The target was a PIN domain-containing protein.

Target sequence: MRTIFIDTWGWINLFNRQECHHQQVSQIYQDIRNTHGTIITTDYVLDEVYTLLFKRVPFETAQKALEAISEAIERGYVSVIWMTPERFEATQELRRKFHDKPNISFTDLSSMVVMRELGISEILTGDAHFTHVGMGFVLLP

Starting nanobody, numbered sequentially along the chain: QVQLVESGGGLVQAGGSLRLSCAASGFTLSKANNYWYRQAPGKEREWVAAIAKVDGRIEYADSVKGRFTISRDNAKNTVYLQMNSLKPEDTAVYYCYVNGWYEYWGQGTQVTVSA

The two are predicted to dock like this:
């Protein structure tokens, strides 16, 4: 089963047609849906997505994006992984391990924890930090 | 209260078979993606098999293809893992796992395959 993680960048590029990578990201998303792949994201990622969409796109567009994510979750294409105290502590450990990389956000580190826990290597992101940590992550596009 | 309760683990000789069960209460298995994971001593937890919610598609890890079969009985709200041709490297704690909007792990059941 192909499983990918979608981070904040991936979701924003999917729903905002004015993003320069929109077409490429849309094609990847459609390919995963057409092959019945599974998409994983987190509550931390969705917090950022919902915040940024209402800032960057018209209200009606942001509402449609929220509805699309909710429908994808209901239909089973998307699963949300919730930050637990255990995942938070594991994220703090990664923060300490990568103390030399302060530009990696805590949200990105939490995504890495979830990806490791679930054995996910592919991530739809524009953030090269995922390849800098030596955890076997592969960027899409 | 949601619970996933695994059963059916035990000690078996190489080449033998076991059938694991995961009975769910407090939610409906067909409303989520259903997985079996396993964790051997000193190793990271690894995915074994899945039934996708979206279309009921079944997938296996390469290491178990042709030997293991995942199935679900919706009337009993129970997911199964039939494990045939067991090898010592299949020794692990096996976990039932579901995700979707909510996520739940079972407590695990021990499978030990002796040479």
């Amino acid at each position: 089963m192909r499983t990918i993680f979608i981070d904040t960048w991936g979701w924003i590029n999917l729903f905002n047609r004015q993003e320069c990578h929109h077409q490429q990201v849309s094609q990847i998303y459609q390919d995963i849906r057409n092959t019945h792949g599974t998409i994983i994201t987190t509550d931390y990622v969705l917090d950022e997505v919902y915040t940024l969409l209402f800032k960057r796109v018209p209200f009606e567009t942001a509402q449609k994006a929220l509805e699309a994510i909710s429908e994808a979750i209901e239909r089973g294409y998307v699963s949300v992984i919730w930050m637990t105290p255990e995942r938070f502590e594991a994220t703090q450990e990664l923060r300490r391990k990568f103390h030399d990389k302060p530009n990696i956000s805590f949200t990105d580190l939490s995504s890495m924890v979830v990806m490791r826990e679930l054995g996910i290597s592919e991530i739809l992101t524009g953030d090269a930090h995922f390849t800098h940590v030596g955890m076997g992550f592969v960027l899409l596009p | 209260q949601v619970q996933l309760v695994e059963s059916g683990g035990g000690l078996v000789q190489a080449g033998g078979s076991l059938r694991l069960s995961c009975a769910a209460s407090g939610f409906t298995l067909s409303k989520a993606n259903n997985y079996w994971y396993r964790q051997a001593p000193g190793k990271e937890r690894e995915w074994v098999a899945a039934i996708a919610k979206v279309d009921g598609r079944i997938e296996y890890a390469d290491s178990v293809k042709g030997r293991f079969t995942i199935s679900r009985d919706n009337a009993k709200n129970t997911v199964y893992l039939q494990m045939n041709s067991l090898k010592p490297e299949d020794t692990a704690v096996y976990y039932c796992y579901v995700n979707g909007w909510y996520e739940y792990w079972g407590q695990g059941t021990q499978v030990t395959v002796s040479a």

All structures and binding effects described here were computed, and none was measured.

## Round 1: V54L

The edit V54L enlarged Val54 in the binder's CDR2, which had rested against target Tyr77. Predicted binding was essentially unchanged, so the starting design remained the template. Leucine reached target Arg75 as well as Tyr77, and binder Asn33 gained a hydrogen bond to the target's Gly76 backbone. Binder Asp55 stopped packing against target His36, however, so gains and losses may have cancelled.

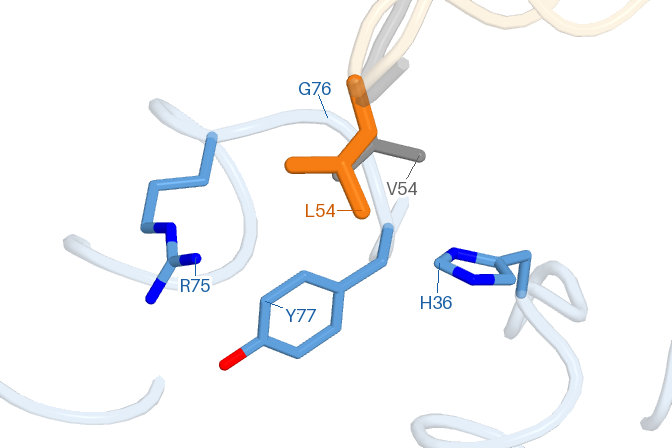
V54L beside target His36, Arg75, Gly76 and Tyr77, with the old side chain gray, the new one orange and the target blue. These views use one predicted model apiece and draw its polar contacts as dashes; the text counts only contacts that most of the models share.

## Round 2: R57K

R57K exchanged one positive side chain for another in CDR2, where Arg57 had only grazed target Met1, Thr35 and His36. Predicted binding stayed about level, and the template was kept. Lysine brushed Thr35 alone, suggesting that neither residue contributed much in this design.

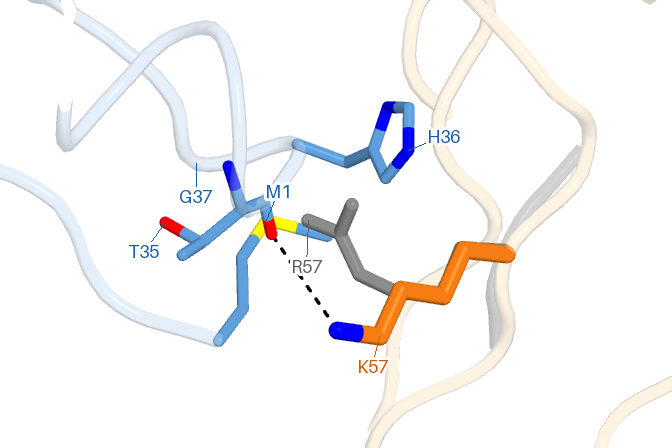
R57K near target Met1, Thr35, His36 and Gly37.

## Round 3: A52L

A52L replaced a CDR2 alanine that had scarcely reached target Met1. Predicted binding improved, and the variant became the template. Leu52 packed against target Met1 and Thr38, probably covering nonpolar surface that alanine had left bare. Binder Trp47 also settled against Met1 and binder Lys53 formed a salt bridge with target Glu74, while binder Glu59 lost its hydrogen bond to the Met1 backbone.

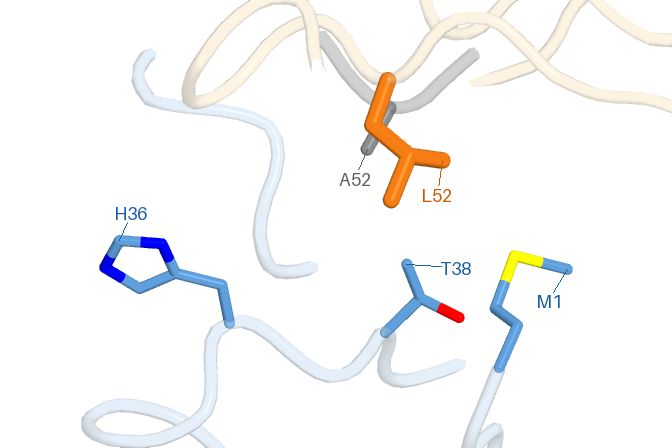
A52L with target Met1, His36 and Thr38.

## Round 4: Y35I/W101M/E103D

Tyr35 in the binder's CDR1 had made only glancing contact with target Met1. In CDR3, Trp101 had packed against target Ile73, Val80 and Trp82, with a backbone hydrogen bond to Trp82. Binder Glu103 had lain against target Ile81 and formed a salt bridge with Arg87, but sat near the like-charged Glu117.

The Y35I/W101M/E103D variant was expected to be a stronger binder and became the template. Ile35 remained peripheral, and Met101 packed against target Ile73 and Glu74. Asp103 kept the Ile81 and Arg87 contacts, hydrogen-bonded to the Trp82 backbone and no longer lay close to Glu117, which now accepted a hydrogen bond from binder Trp105. Binder Asn33 switched from target Ser79 to the Gly76 backbone, and Leu52 lost its packing. The shorter acid may have eased repulsion, but no single edit could be credited.

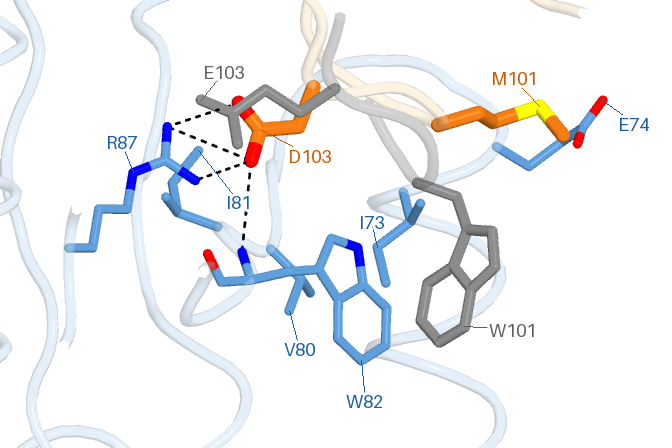
E103D and W101M among target Ile73, Glu74, Val80, Ile81, Trp82 and Arg87.

## Round 5: N33A/I35L/Y97H

These edits replaced binder Asn33, hydrogen-bonded to the target's Gly76 backbone; Ile35, at the fringe of target Met1; and CDR3's Tyr97, which leaned on target Leu118. Predicted binding was sharply reduced, and the template stood. No reliable complex emerged. Alanine cannot make a side-chain hydrogen bond, and histidine offers less nonpolar surface than tyrosine, but the three effects could not be separated.

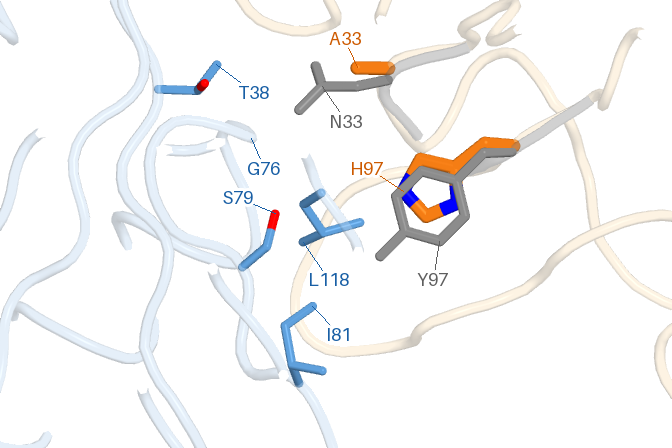
N33A and Y97H, overlaid on the template's pose, with target Thr38, Gly76, Ser79, Ile81 and Leu118.

## Round 6: D103V

D103V put a branched hydrophobic residue in place of binder Asp103, which had contacted target Ile81, the Trp82 backbone and Arg87. The variant was expected to be a much weaker binder and was discarded. Its placement on the target was uncertain. Valine's side chain can form neither a salt bridge nor a hydrogen bond, so those interactions probably mattered.

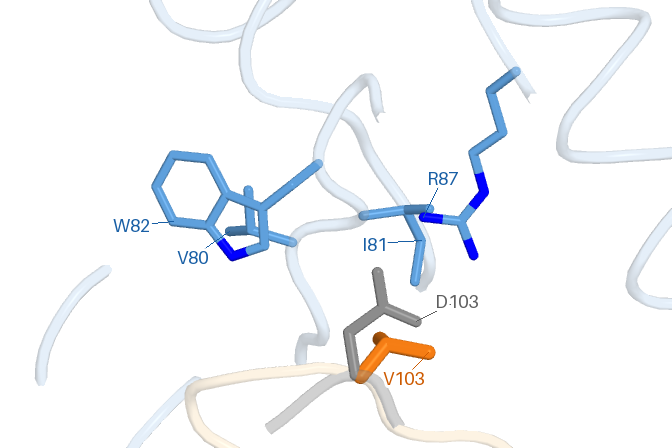
D103V, overlaid on the template's pose, beside target Val80, Ile81, Trp82 and Arg87.

## Round 7: A50L/N99I/D103E

Binder Ala50 had packed against target Met1, Asn99 had both touched and hydrogen-bonded to target Ser79, and Asp103 had paired with target Arg87. With A50L/N99I/D103E, predicted binding fell steeply, leaving the template in place. The complex could not be modelled with confidence. Glutamate had been tolerated at 103 earlier, so crowding at 50 or loss of the polar partner for Ser79 seemed likelier causes, though neither was isolated.

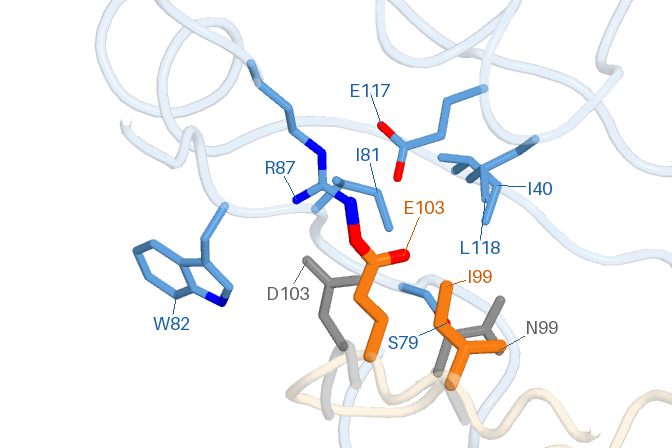
D103E and N99I with target Ile40, Ser79, Ile81, Trp82, Arg87, Glu117 and Leu118.

## Round 8: D103Y

D103Y introduced an aromatic ring where binder Asp103 had met target Ile81, Trp82 and Arg87. Predicted binding was greatly reduced, and the edit was dropped. No dependable pose was found. Tyrosine is bulky and can hydrogen-bond, whereas valine is small and nonpolar, so their shared lack of negative charge opposite Arg87 was the simplest explanation.

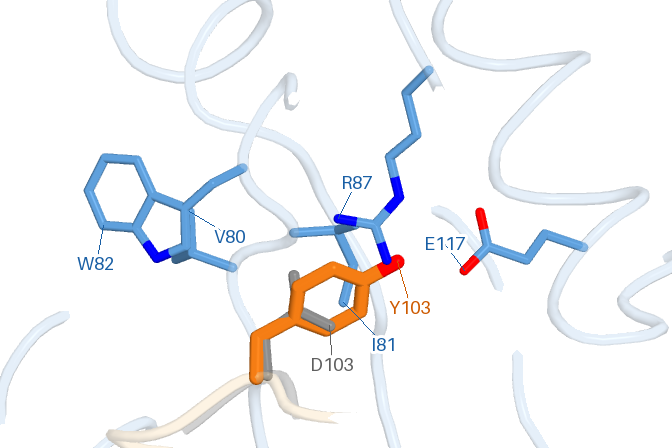
D103Y, overlaid on the template's pose, near target Val80, Ile81, Trp82, Arg87 and Glu117.

## Round 9: Y97R

Y97R substituted a flexible, positive side chain for the binder ring that had rested on target Leu118. This variant was expected to be a far weaker binder, so Tyr97 stayed. The nanobody adopted a different pose, with Arg97 hydrogen-bonded to target Thr38 and Ser79. Those bonds apparently did not compensate for losing the original arrangement.

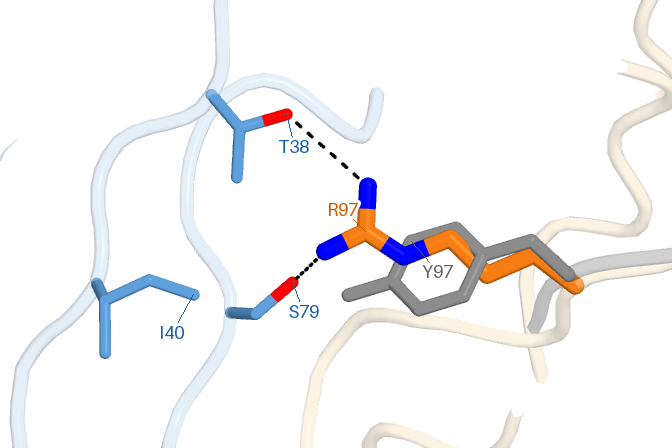
Y97R with target Thr38, Ile40 and Ser79, the template overlaid on the variant's pose.

## Round 10: Y97L

Y97L offered target Leu118 an aliphatic partner in place of binder Tyr97. Predicted binding dropped markedly, and the template was retained. There was no trustworthy pose to inspect. Together with the arginine result, this suggested that the position needed tyrosine's shape or reach, and that hydrophobicity alone was insufficient.

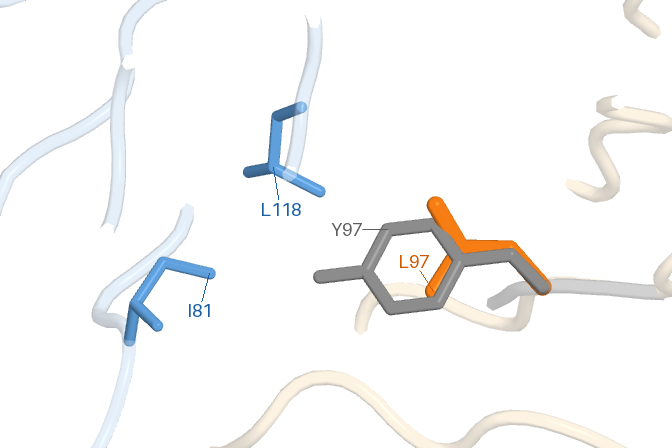
Y97L, overlaid on the template's pose, beside target Ile81 and Leu118.

## Round 11: G100N

G100N added a side chain to CDR3's Gly100, whose backbone had hydrogen-bonded to target Ser79. Predicted binding improved, making this the new template. Asn100 hydrogen-bonded to the backbones of target Ile73 and Val78, while its own backbone paired with Val80. The amide probably helped by satisfying main-chain groups that glycine could not reach. Binder Asn33 returned from Gly76 to Ser79, Leu52 regained Thr38, and Lys53 shifted from Arg75 to Gly76, while binder Glu44 lost contact with target Arg116.

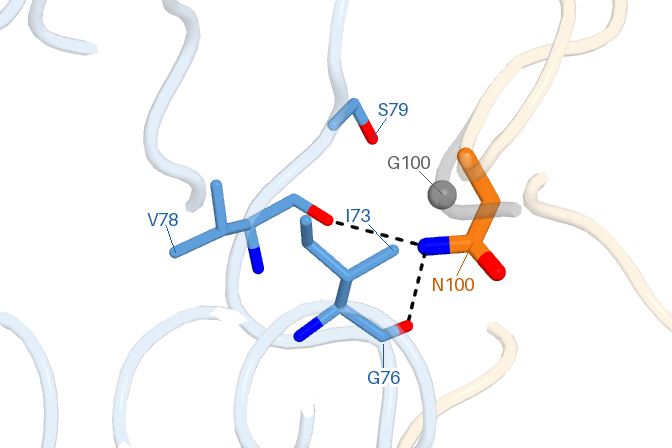
G100N with target Ile73, Gly76, Val78 and Ser79.

## Round 12: V54P

V54P placed proline where binder Val54 now lay against target Arg75, Gly76 and Tyr77. Predicted binding was severely reduced, and valine was kept. Pro54 merely skimmed Arg75, and the binder also lost its Asn33–Ser79 hydrogen bond and the Ala50–Met1 and Leu52–Thr38 packing. Since leucine had been tolerated, proline's constrained backbone probably distorted CDR2.

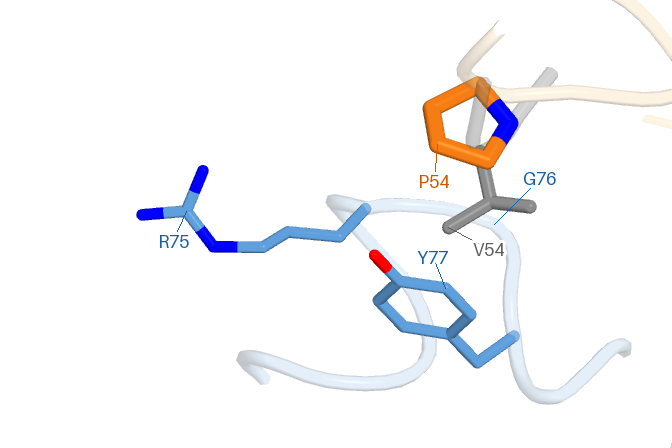
V54P beside target Arg75, Gly76 and Tyr77.

## Round 13: L52P/D55H/Y102T

Binder Leu52 had packed against target Met1 and Thr38, Asp55 had hydrogen-bonded to target His36, and Tyr102 had rested on target Trp82. The L52P/D55H/Y102T variant was expected to be a much weaker binder and was not carried forward. It yielded no credible complex. A misshapen CDR2, a lost hydrogen bond or the missing aromatic ring could each have contributed.

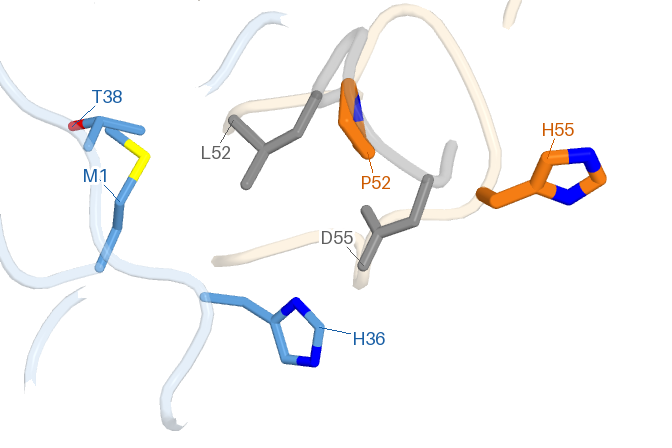
D55H and L52P, overlaid on the template's pose, with target Met1, His36 and Thr38.

## Round 14: N99D/Y102D/D103L

These CDR3 edits replaced Asn99, the partner of target Ser79; Tyr102, which touched target Trp82; and Asp103, which contacted target Ile81 and Arg87 and again lay near Glu117. Predicted binding declined drastically, and the template held. The pose was unresolved. Losing the acid at 103 fitted rounds 6 and 8, although the two new aspartates might also have been costly.

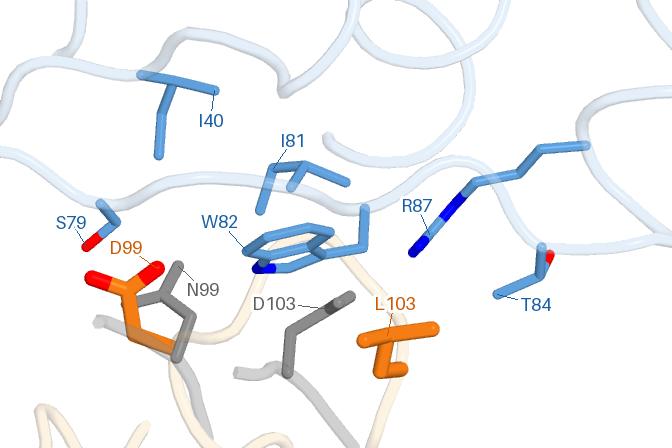
N99D and D103L, overlaid on the template's pose, with target Ile40, Ser79, Ile81, Trp82, Thr84 and Arg87.

## Round 15: M101I

M101I replaced binder Met101, which had packed against target Ile73 and hydrogen-bonded through its backbone to target Trp82. Predicted binding was reduced, so methionine stayed. Isoleucine kept both interactions, and the contacts therefore did not explain the difference.

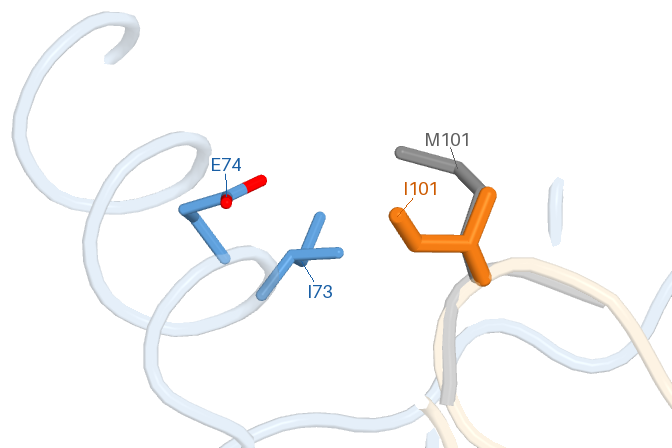
M101I near target Ile73 and Glu74.

## The resulting design

The best design came from round 11 and carried Y35I/A52L/G100N/W101M/E103D. It was expected to be a much stronger binder than the starting nanobody, with a confidently modelled interface.

Final sequence: QVQLVESGGGLVQAGGSLRLSCAASGFTLSKANNIWYRQAPGKEREWVAAILKVDGRIEYADSVKGRFTISRDNAKNTVYLQMNSLKPEDTAVYYCYVNNMYDYWGQGTQVTVSA

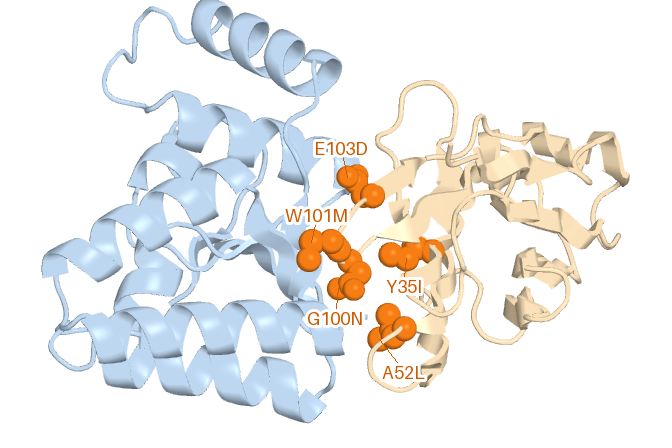
The final complex, with the target pale blue, the binder pale orange and the side chains that differ from the start as orange spheres.

The predictions favored a CDR3 fitted along the target strand from Val78 to Ile81. Binder Asn100 engaged the target backbone, while Asn33 and Asn99, never edited alone, hydrogen-bonded to Ser79. Position 103 appeared to need an acid facing target Arg87, and position 97 favored tyrosine against target Leu118, which binder Tyr37 and Trp105 also touched. At 101, methionine was preferred to isoleucine beside target Ile73.

In CDR2, the predictions favored leucine over alanine at 52, against target Met1 and Thr38, and accepted valine or leucine at 54, against Tyr77. Position 57 tolerated lysine in the starting design, although Arg57 joined Asp55 in hydrogen-bonding to target His36 in the final one. The clearest changes to avoid were uncharged residues at 103, arginine or leucine at 97, and proline at 54.